# Substitutions in a minibinder against CcmA

The target is the cell shape-determining protein CcmA from a Gammaproteobacteria bacterium.

Target sequence: MFDKFTDNTNGGAHTLVSRTTEVVGDIHFNGELIIEGRVIGKIYADDDSSAVIRVAEKGVVEGEISVPTAIINGLVQGDVRSGTHVELSAKAVVLGNVYYKTIEMVMGSELNGNLKHLGINQHEPNPSVEDKKFITDEEIAALATQTESSQKS

Starting binder sequence: SPSRFRLRVRDVVLVDPQMRELLRQFLRQARDVVRQAEGKEAELDIYGDEDGDVHAELFVDGEREMMLKLRPARQ

Backbone model:
């Protein structure tokens, strides 16, 4: 009469690529993966919507990351595809695009590429009434440079 | 006329050029999401908090669809 509770571990695998380790090839993992060393290849978390990758300050990934949650504090040379959350911590450098749903960026981080929201179809150019009601590019620039106290409705 | 899109903006100050650019990219994508959300209500909240972080959140029919948080350096 053994059940699930007798094998209660901390909710998943923990994998560490240590600072002195270089992996050449693709990684598939569950649970949490921490990169302190170097990975040359693609990183996937298949069938685990709670999977997390952490790229530590000295960690380097040369290749694509496709993991639901990515917390980057080192170098990623490639795209990051994260359908749950992305954090670009203060030492992060991403040379590629970041595909996200929610994203947090800490000052000091660098993204040399574009943010791309997951699930958007590419441009359907429709100069409809909706475009006129949403904020313009000029208003976006103003929001980014000034305190704005007025409300819009 | 009733609005299907609400925008609330308060106390947004961004001095870092890269953070400004990321906010621009986020807002353009939020615009695209709203355009594709036919018949739904959308709300975009952009605000600074007491820690000086800037938040931008898009809700569609009350569910958070997109979020950007920009954290300036701490002293």
């Amino acid at each position: 009469m053994f059940d699930k509770f007798t094998d209660n571990t901390n909710g998943g695998a923990h994998t560490l690529v240590s600072r002195t380790t270089e992996v050449v090839g693709d990684i598939h993992f569950n649970g949490e993966l921490i990169i302190e060393g170097r990975v040359i290849g693609k990183i996937y978390a298949d069938d685990d919507s709670s999977a997390v990758i952490r790229v530590a300050e000295k960690g380097v990934v040369e290749g694509e990351i496709s993991v639901p949650t990515a917390i980057i504090n080192g170098l990623v040379q490639g795209d990051v595809r994260s359908g749950t959350h992305v954090e670009l911590s203060a030492k992060a450098v991403v040379l590629g695009n970041v595909y996200y749903k929610t994203i947090e960026m800490v000052m000091g981080s660098e993204l040399n590429g574009n943010l791309k929201h997951l699930g958007i179809n590419q441009h359907e150019p429709n100069p409809s009434v909706e475009d006129k009601k949403f904020i313009t590019d000029e208003e976006i620039a103003a929001l980014a440079t000034q305190t704005e106290s007025s409300q819009k409705s | 006329s009733p609005s299907r899109f609400r925008l609330r903006v308060r106390d947004v100050v961004l001095v870092d050029p890269q953070m400004r650019e990321l906010l621009r990219q986020f807002l353009r994508q939020a615009r695209d999401v709203v355009r594709q959300a036919e018949g739904k209500e959308a709300e975009l909240d952009i605000y600074g908090d007491e820690d000086g972080d800037v938040h931008a959140e898009l809700f569609v029919d009350g569910e958070r669809e997109m979020m950007l948080k920009l954290r300036p350096a701490r002293q």

Every structure here is predicted, and every binding outcome is computed from those structures rather than measured.

## Leucine 22 to glutamate, proline 72 to glutamate

Leu22, on the binder's helix, rests against target Met105 and Leu115, while Pro72, in a loop, grazes target Met107. Predicted affinity falls sharply, so the starting design remains the current lead.

The mutant cannot be placed reliably on the target. Burying a charge between two hydrophobic side chains is a likely cause, though Glu72 may contribute.

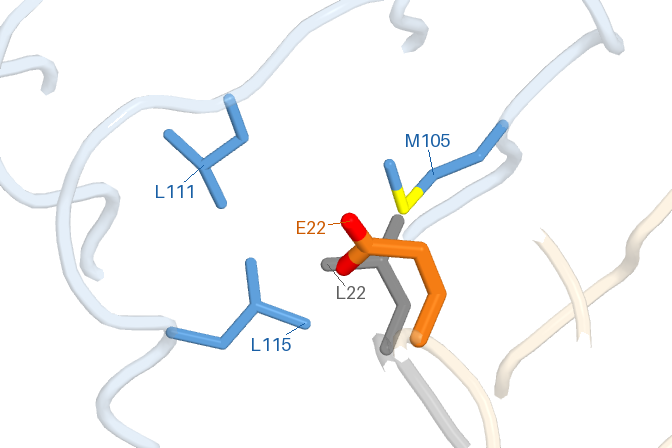
Leucine 22 to glutamate beside target Met105, Leu111 and Leu115, with the old side chain gray, the new one orange and target residues blue. Only one of the repeated predictions is pictured each time, with dashes for its possible hydrogen bonds; the discussion ignores those that don't recur across predictions.

## Leucine 14 to proline, glutamine 18 to glutamate, glutamine 29 to methionine, lysine 69 to glutamate

Binder Leu14 brushes target Ala144, and Gln18 hydrogen-bonds to the target backbone at Ser109 and Leu111. Binder Gln29 hydrogen-bonds to target Tyr100, Leu115 and His117, while Lys69 forms a salt bridge with target Glu104. The combination is predicted to weaken binding greatly.

No dependable pose emerges. Methionine cannot replace the amide's hydrogen bonds, and Glu69 probably repels target Glu104, but these effects cannot be separated.

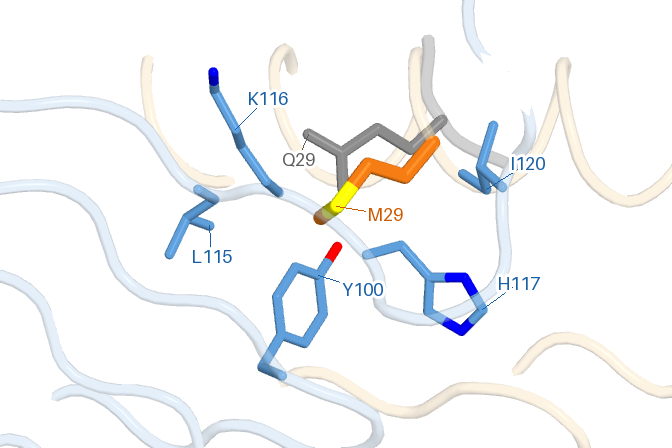
Glutamine 29 to methionine, laid onto the earlier pose, near target Tyr100, Leu115 and His117.

## Leucine 23 to valine, arginine 71 to glutamine

Binder Leu23 touches target Ala144. Arg71, on the binder's fourth strand, pairs with the target backbone at Met105 and Met107 and makes a salt bridge with target Glu104. Predicted affinity rises, and this mutant becomes the current lead.

Gln71 keeps the backbone pairing and hydrogen-bonds to Glu104, while Val23 scarcely reaches Ala144. Binder Gln18 and Leu70 gain contact with target Met107, but other contacts disappear, leaving the cause unclear.

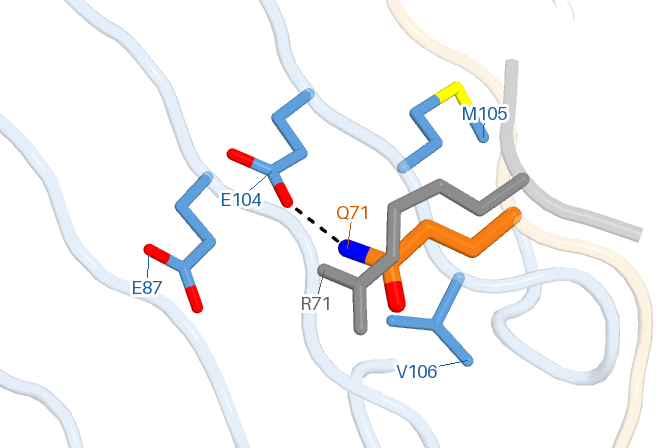
Arginine 71 to glutamine beside target Glu87, Glu104, Met105 and Val106.

## Leucine 27 to isoleucine, glutamine 36 to proline

On the binder's helix, Leu27 lies against target Ile140 and Leu143, and Gln36 skims the target from Ile120 to His123. The pair is predicted to diminish binding and is dropped.

Ile27 retains only Ile140, and Pro36 sits loosely by target Ser128 and Val129. Both new residues, especially proline, suit helices less well, which may explain the loss.

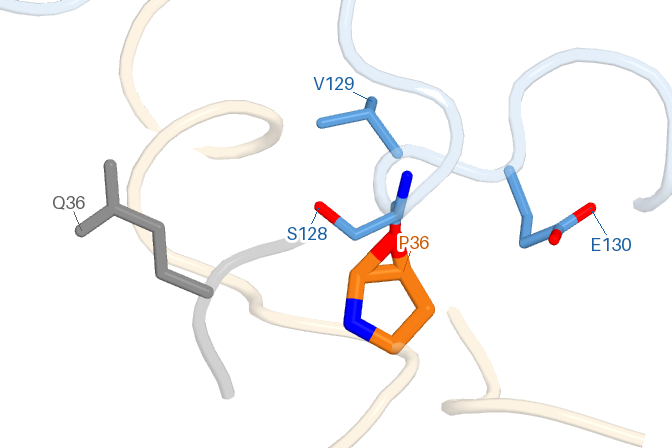
Glutamine 36 to proline near target Ser128, Val129 and Glu130, with the old binder laid onto the new pose.

## Arginine 8 to lysine, glutamine 36 to glycine

Binder Arg8 has no consistent partner, and Gln36 only brushes the target around Ile120. These substitutions are predicted to be harmful.

Neither new residue holds a target contact, although hydrophobic contacts appear elsewhere. The contacts offer little explanation; glycine may loosen the end of the helix.

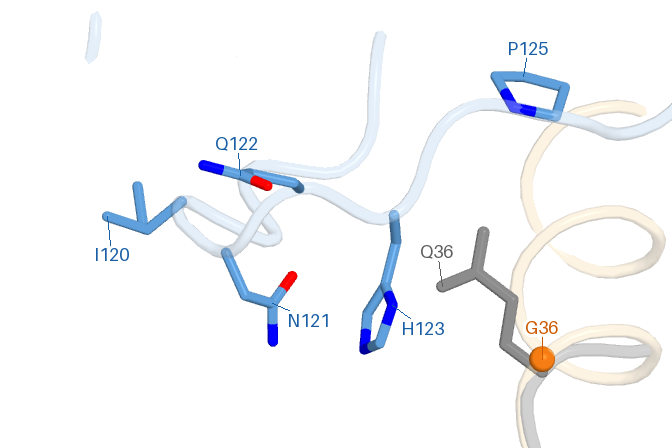
Glutamine 36 to glycine beside target Ile120, Asn121, Gln122 and His123.

## Arginine 6 to aspartate, leucine 70 to lysine

Binder Arg6 makes no lasting contact, whereas Leu70 nestles against target Met105 and Met107. Predicted affinity falls steeply.

The mutant has no reliable pose. As with Glu22, a charge beside these methionines is the likely problem, though Asp6 cannot be excluded.

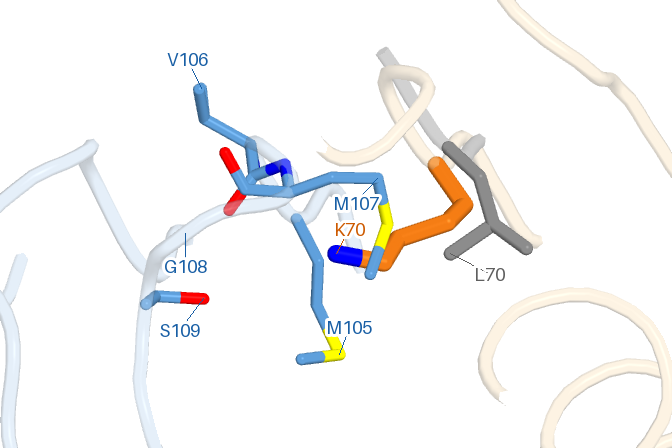
Leucine 70 to lysine, laid onto the earlier pose, beside target Met105, Val106 and Met107.

## Arginine 31 to isoleucine, leucine 68 to valine

Binder Arg31 lies along target Ile135 and Ile140 and pairs its charge with target Asp137. Binder Leu68 touches target Ile103. The mutant is predicted to weaken binding.

Ile31 loses hold of the target. Val68 reaches target Tyr100 as well as Ile103, but binder Phe26 loses Tyr100. Arginine's combination of reach and charge may be what is missed.

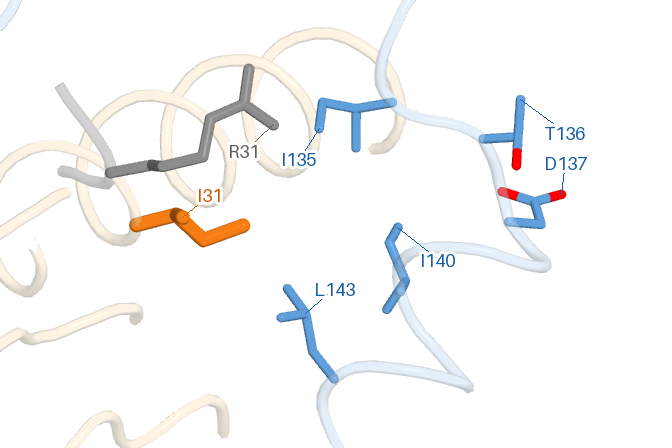
Arginine 31 to isoleucine near target Ile135, Asp137 and Ile140.

## Leucine 22 to tyrosine, arginine 35 to alanine, glutamine 36 to arginine, glutamine 71 to arginine

Binder Leu22 contacts target Met105, Met107 and Leu115, and Arg35 touches target Asp131. Binder Gln36 skims the target near Ile120, and Gln71 hydrogen-bonds to target Glu104. Together the substitutions are predicted to boost binding, and all four enter the current lead.

Tyr22 keeps leucine's partners and adds target Leu111, while the restored Arg71 forms salt bridges with target Glu87 and Glu104. Ala35 meets target Val129, and Arg36 hydrogen-bonds to the backbone of target Glu124. Fuller hydrophobic coverage and charge pairing could both help, but neither is isolated.

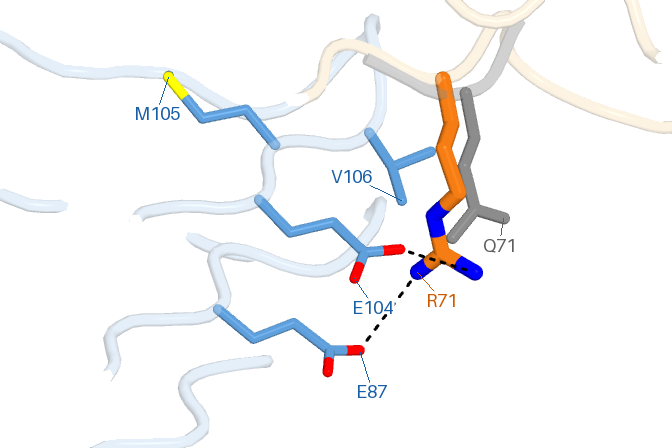
Glutamine 71 to arginine beside target Glu87, Glu104, Met105 and Val106.

## Glutamine 18 to lysine, phenylalanine 26 to tryptophan

Binder Gln18 now only grazes target Met107, and Phe26 leans on target Tyr100. Predicted affinity falls, so the current lead stands.

Both new residues keep those contacts, but binder Val33 loses target His117. The bulkier tryptophan may nudge the helix out of position.

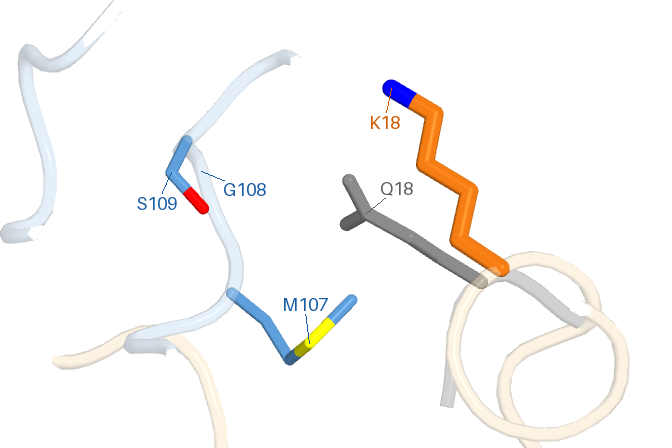
Glutamine 18 to lysine near target Met107, Gly108 and Ser109.

## Arginine 4 to glutamine, leucine 27 to phenylalanine

Binder Arg4 has no regular partner, and Leu27 sits against target Ile140. This pair is predicted to be very harmful.

Gln4 is likewise unengaged, while Phe27 meets target Ile135 in place of Ile140. The ring may fit poorly in leucine's space, and a new salt bridge from binder Arg24 to target Asp137 does not compensate.

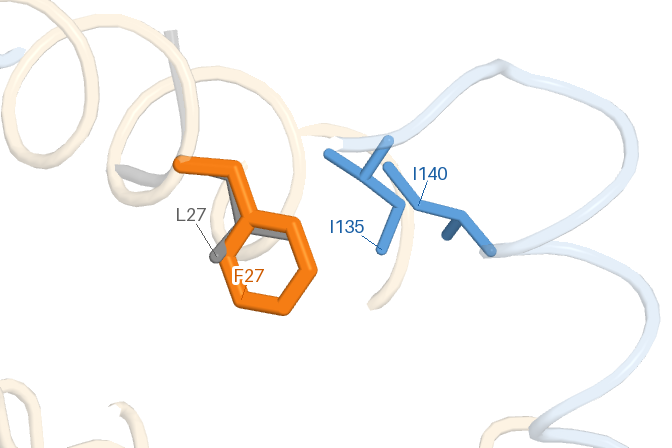
Leucine 27 to phenylalanine beside target Ile135 and Ile140.

## Arginine 20 to threonine, arginine 31 to asparagine, valine 34 to tyrosine, leucine 44 to isoleucine

Binder Arg31 rests on target Phe134. Binder Arg20, Val34 and Leu44 lightly touch target Ala144, Phe134 and Ile135, respectively. The set is predicted to diminish binding.

Thr20 settles against Ala144, the other three gather around Phe134, and Asn31 adds hydrogen bonds to the target backbone. However, binder Phe26 loses target Tyr100, so these local gains may come at the expense of the fit elsewhere.

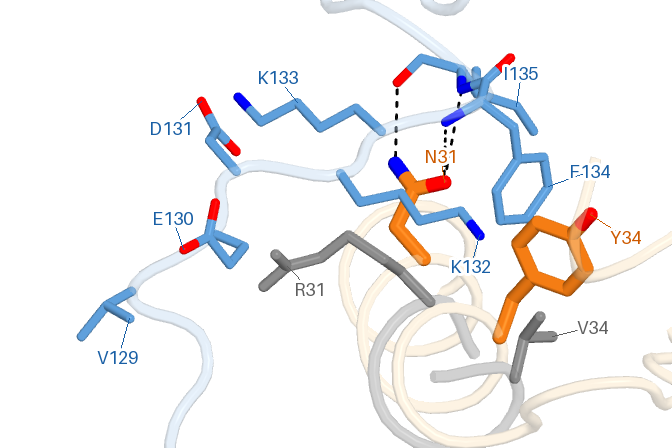
Arginine 31 to asparagine and valine 34 to tyrosine near target Lys133, Phe134 and Ile135.

## Valine 15 to phenylalanine, leucine 44 to glutamate, isoleucine 46 to alanine, glutamate 65 to glutamine

Binder Val15 has no stable contact, Leu44 and Ile46 graze target Ile135 and Leu143, and the backbone of Glu65 hydrogen-bonds to target His117. A large fall in predicted affinity follows.

Gln65 keeps that bond, while the other three do not engage the target. Replacing two hydrophobic residues on the binder's second strand may undermine its own core.

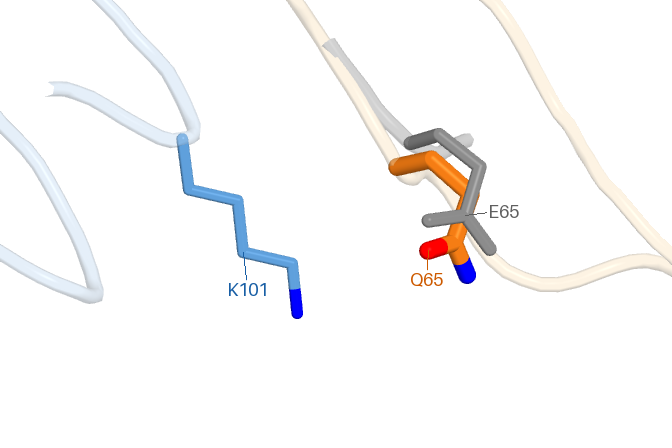
Glutamate 65 to glutamine near target Lys101.

## Leucine 7 to threonine, glutamine 18 to lysine

Leu7, on the binder's first strand, contacts target Ile135, and Gln18 brushes target Met107. The mutant is predicted to strengthen binding and becomes the current lead.

Thr7 hydrogen-bonds to the backbone of target Lys133 and pairs backbone to backbone with target Lys152, while Lys18 stays peripheral. Threonine favors strands and offers a hydroxyl, making it the likelier contributor, although it is not tested alone.

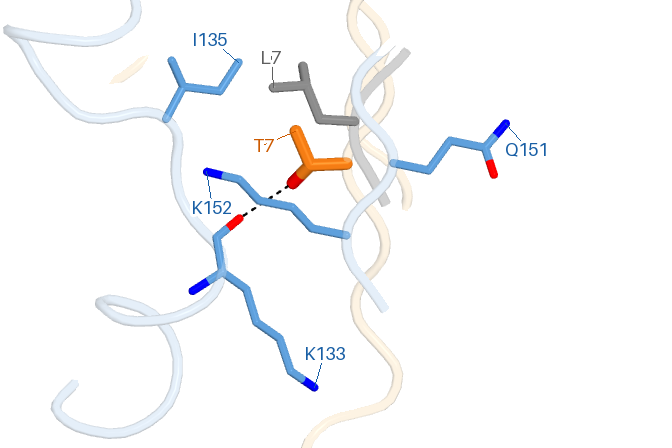
Leucine 7 to threonine among target Lys133, Ile135, Gln151 and Lys152.

## Arginine 24 to lysine, aspartate 32 to serine

Binder Arg24 forms a salt bridge with target Asp137 and lies against target Ile140. Binder Asp32 just reaches target Ile120 and Pro125. These changes are predicted to weaken binding.

Lys24 touches both of arginine's partners but lacks the salt bridge, and Ser32 settles against Ile120. Keeping the charge may not preserve the geometry that arginine's broad tip provides.

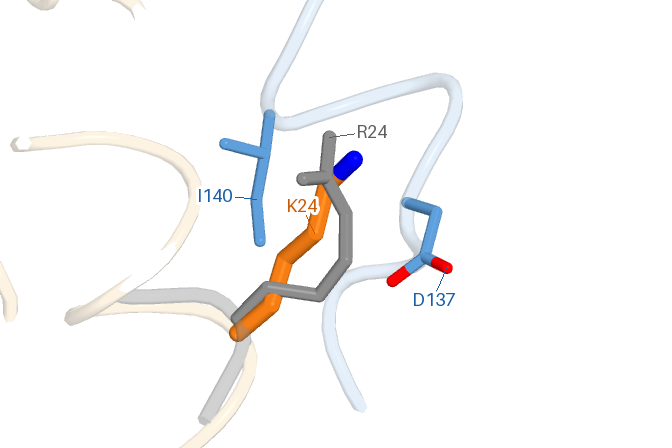
Arginine 24 to lysine beside target Asp137 and Ile140.

## Glutamine 29 to asparagine

Binder Gln29 touches target Lys116 and hydrogen-bonds to the backbone of target His117. This single substitution is predicted to be helpful and joins the current lead.

Asn29 keeps both interactions, adds a hydrogen bond to target Tyr100, and fits against target His117 and Ile120. Being one carbon shorter probably positions the amide better among these neighbors.

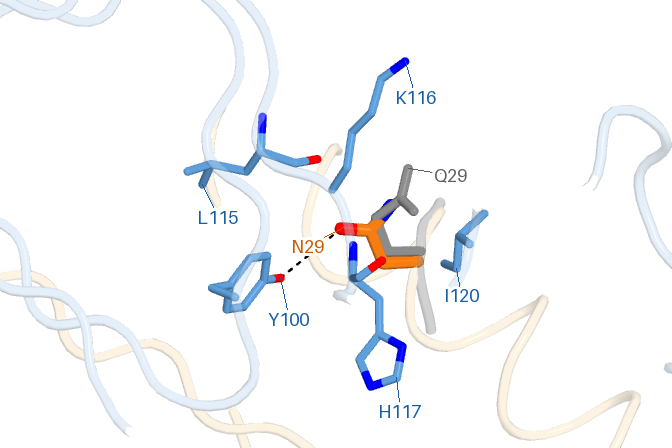
Glutamine 29 to asparagine among target Tyr100, Lys116, His117 and Ile120.

## Valine 15 to aspartate, phenylalanine 26 to tryptophan

Binder Val15 now skims target Ala144, and Phe26 still rests on target Tyr100. Predicted affinity falls markedly.

The new residues keep those contacts, but binder Tyr22 loses target Met107 and Leu115, and binder Arg6 loses target Gln151. The damage may therefore be indirect, arising from disturbed packing at other positions.

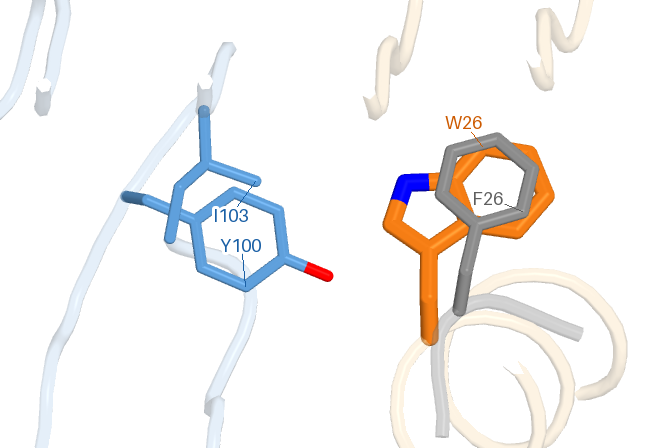
Phenylalanine 26 to tryptophan beside target Tyr100 and Ile103.

## Valine 9 to glycine

Binder Val9 contacts target Ile135 and Leu143 and pairs with the backbone of target Ser150. Removing its side chain is predicted to diminish binding severely.

Gly9 holds none of these contacts, and the pose shifts. Valine probably serves both as a hydrophobic anchor and as a support for the strand's shape.

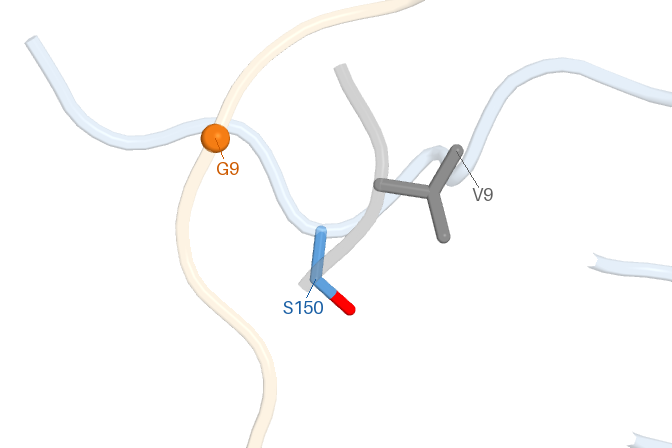
Valine 9 to glycine near target Ser150, with the old binder laid onto the new pose.

## Phenylalanine 5 to leucine, alanine 73 to proline

Binder Phe5 spans target Val129, Lys133 and Phe134, while Ala73 touches target Met107. The mutant is predicted to be strongly harmful.

Leu5 retains only Phe134, and Pro73 still meets Met107. Losing the ring's broad surface is a plausible cause, though proline may also strain the binder's loop.

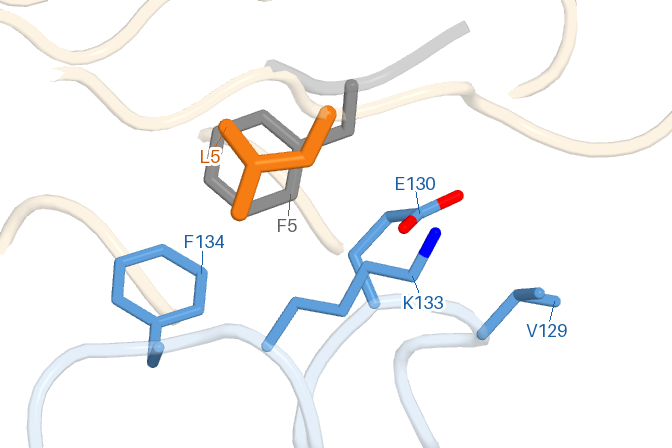
Phenylalanine 5 to leucine near target Val129, Lys133 and Phe134.

## Phenylalanine 26 to tryptophan

Binder Phe26, the partner of target Tyr100, now changes alone. Predicted affinity falls.

Trp26 keeps Tyr100, but binder Arg6, Val9 and Tyr22 lose target Gln151, Leu143 and Met107, respectively, suggesting that the larger ring disturbs the wider fit. The fall is smaller than when Asp15 accompanies it on the same lead, so aspartate appears to add a cost in that pairing.

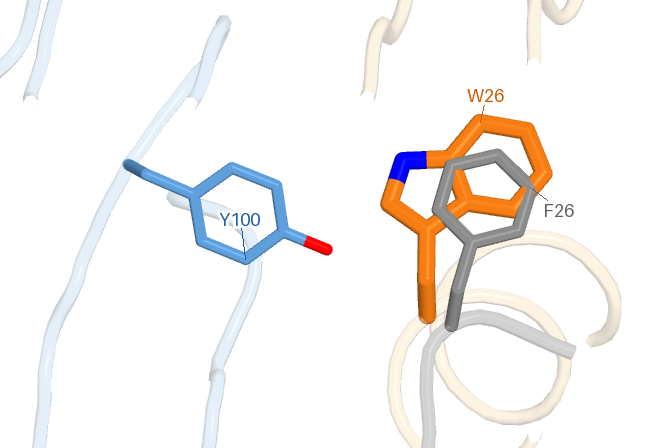
Phenylalanine 26 to tryptophan beside target Tyr100.

## The final design

The best design is the lead that acquires Asn29, with predicted affinity far above the start. It also carries Thr7, Lys18, Tyr22, Val23, Ala35 and Arg36, while position 71 is back to its original arginine.

Final binder sequence: SPSRFRTRVRDVVLVDPKMREYVRQFLRNARDVVARAEGKEAELDIYGDEDGDVHAELFVDGEREMMLKLRPARQ

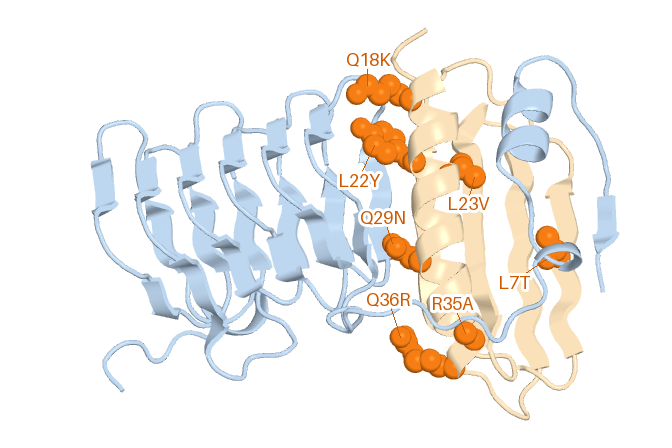
The final complex, with the target pale blue, the binder pale orange and side chains that differ from the start as orange spheres.

## What this target wants from a binder

The predictions favor a binder strand, residues 67 to 71, paired with the target backbone from Lys101 to Met107, with arginine or glutamine at 71 facing target Glu104. Target Met105 and Met107 suit hydrophobic or aromatic partners such as binder Leu70 and Tyr22. Around target Tyr100 and His117, the preferred binder residues are phenylalanine at 26 and the short amide of asparagine at 29.

Toward the target's C-terminus, the predictions favor binder Phe5 against target Phe134, Thr7 and Val9 paired with target Lys152 and Ser150, and Leu27 against target Ile135 and Ile140. Binder arginines at 24 and 31 supply both packing surface and charge near target aspartates.

They disfavor charges at binder positions 22 and 70, larger rings at 26 and 27, glycine at 9, helix breakers at 36, and loss of hydrophobic side chains at 44 and 46. The evidence is most direct at positions 9, 26 and 29, where substitutions are tested alone; the other preferences are inferred from combined changes.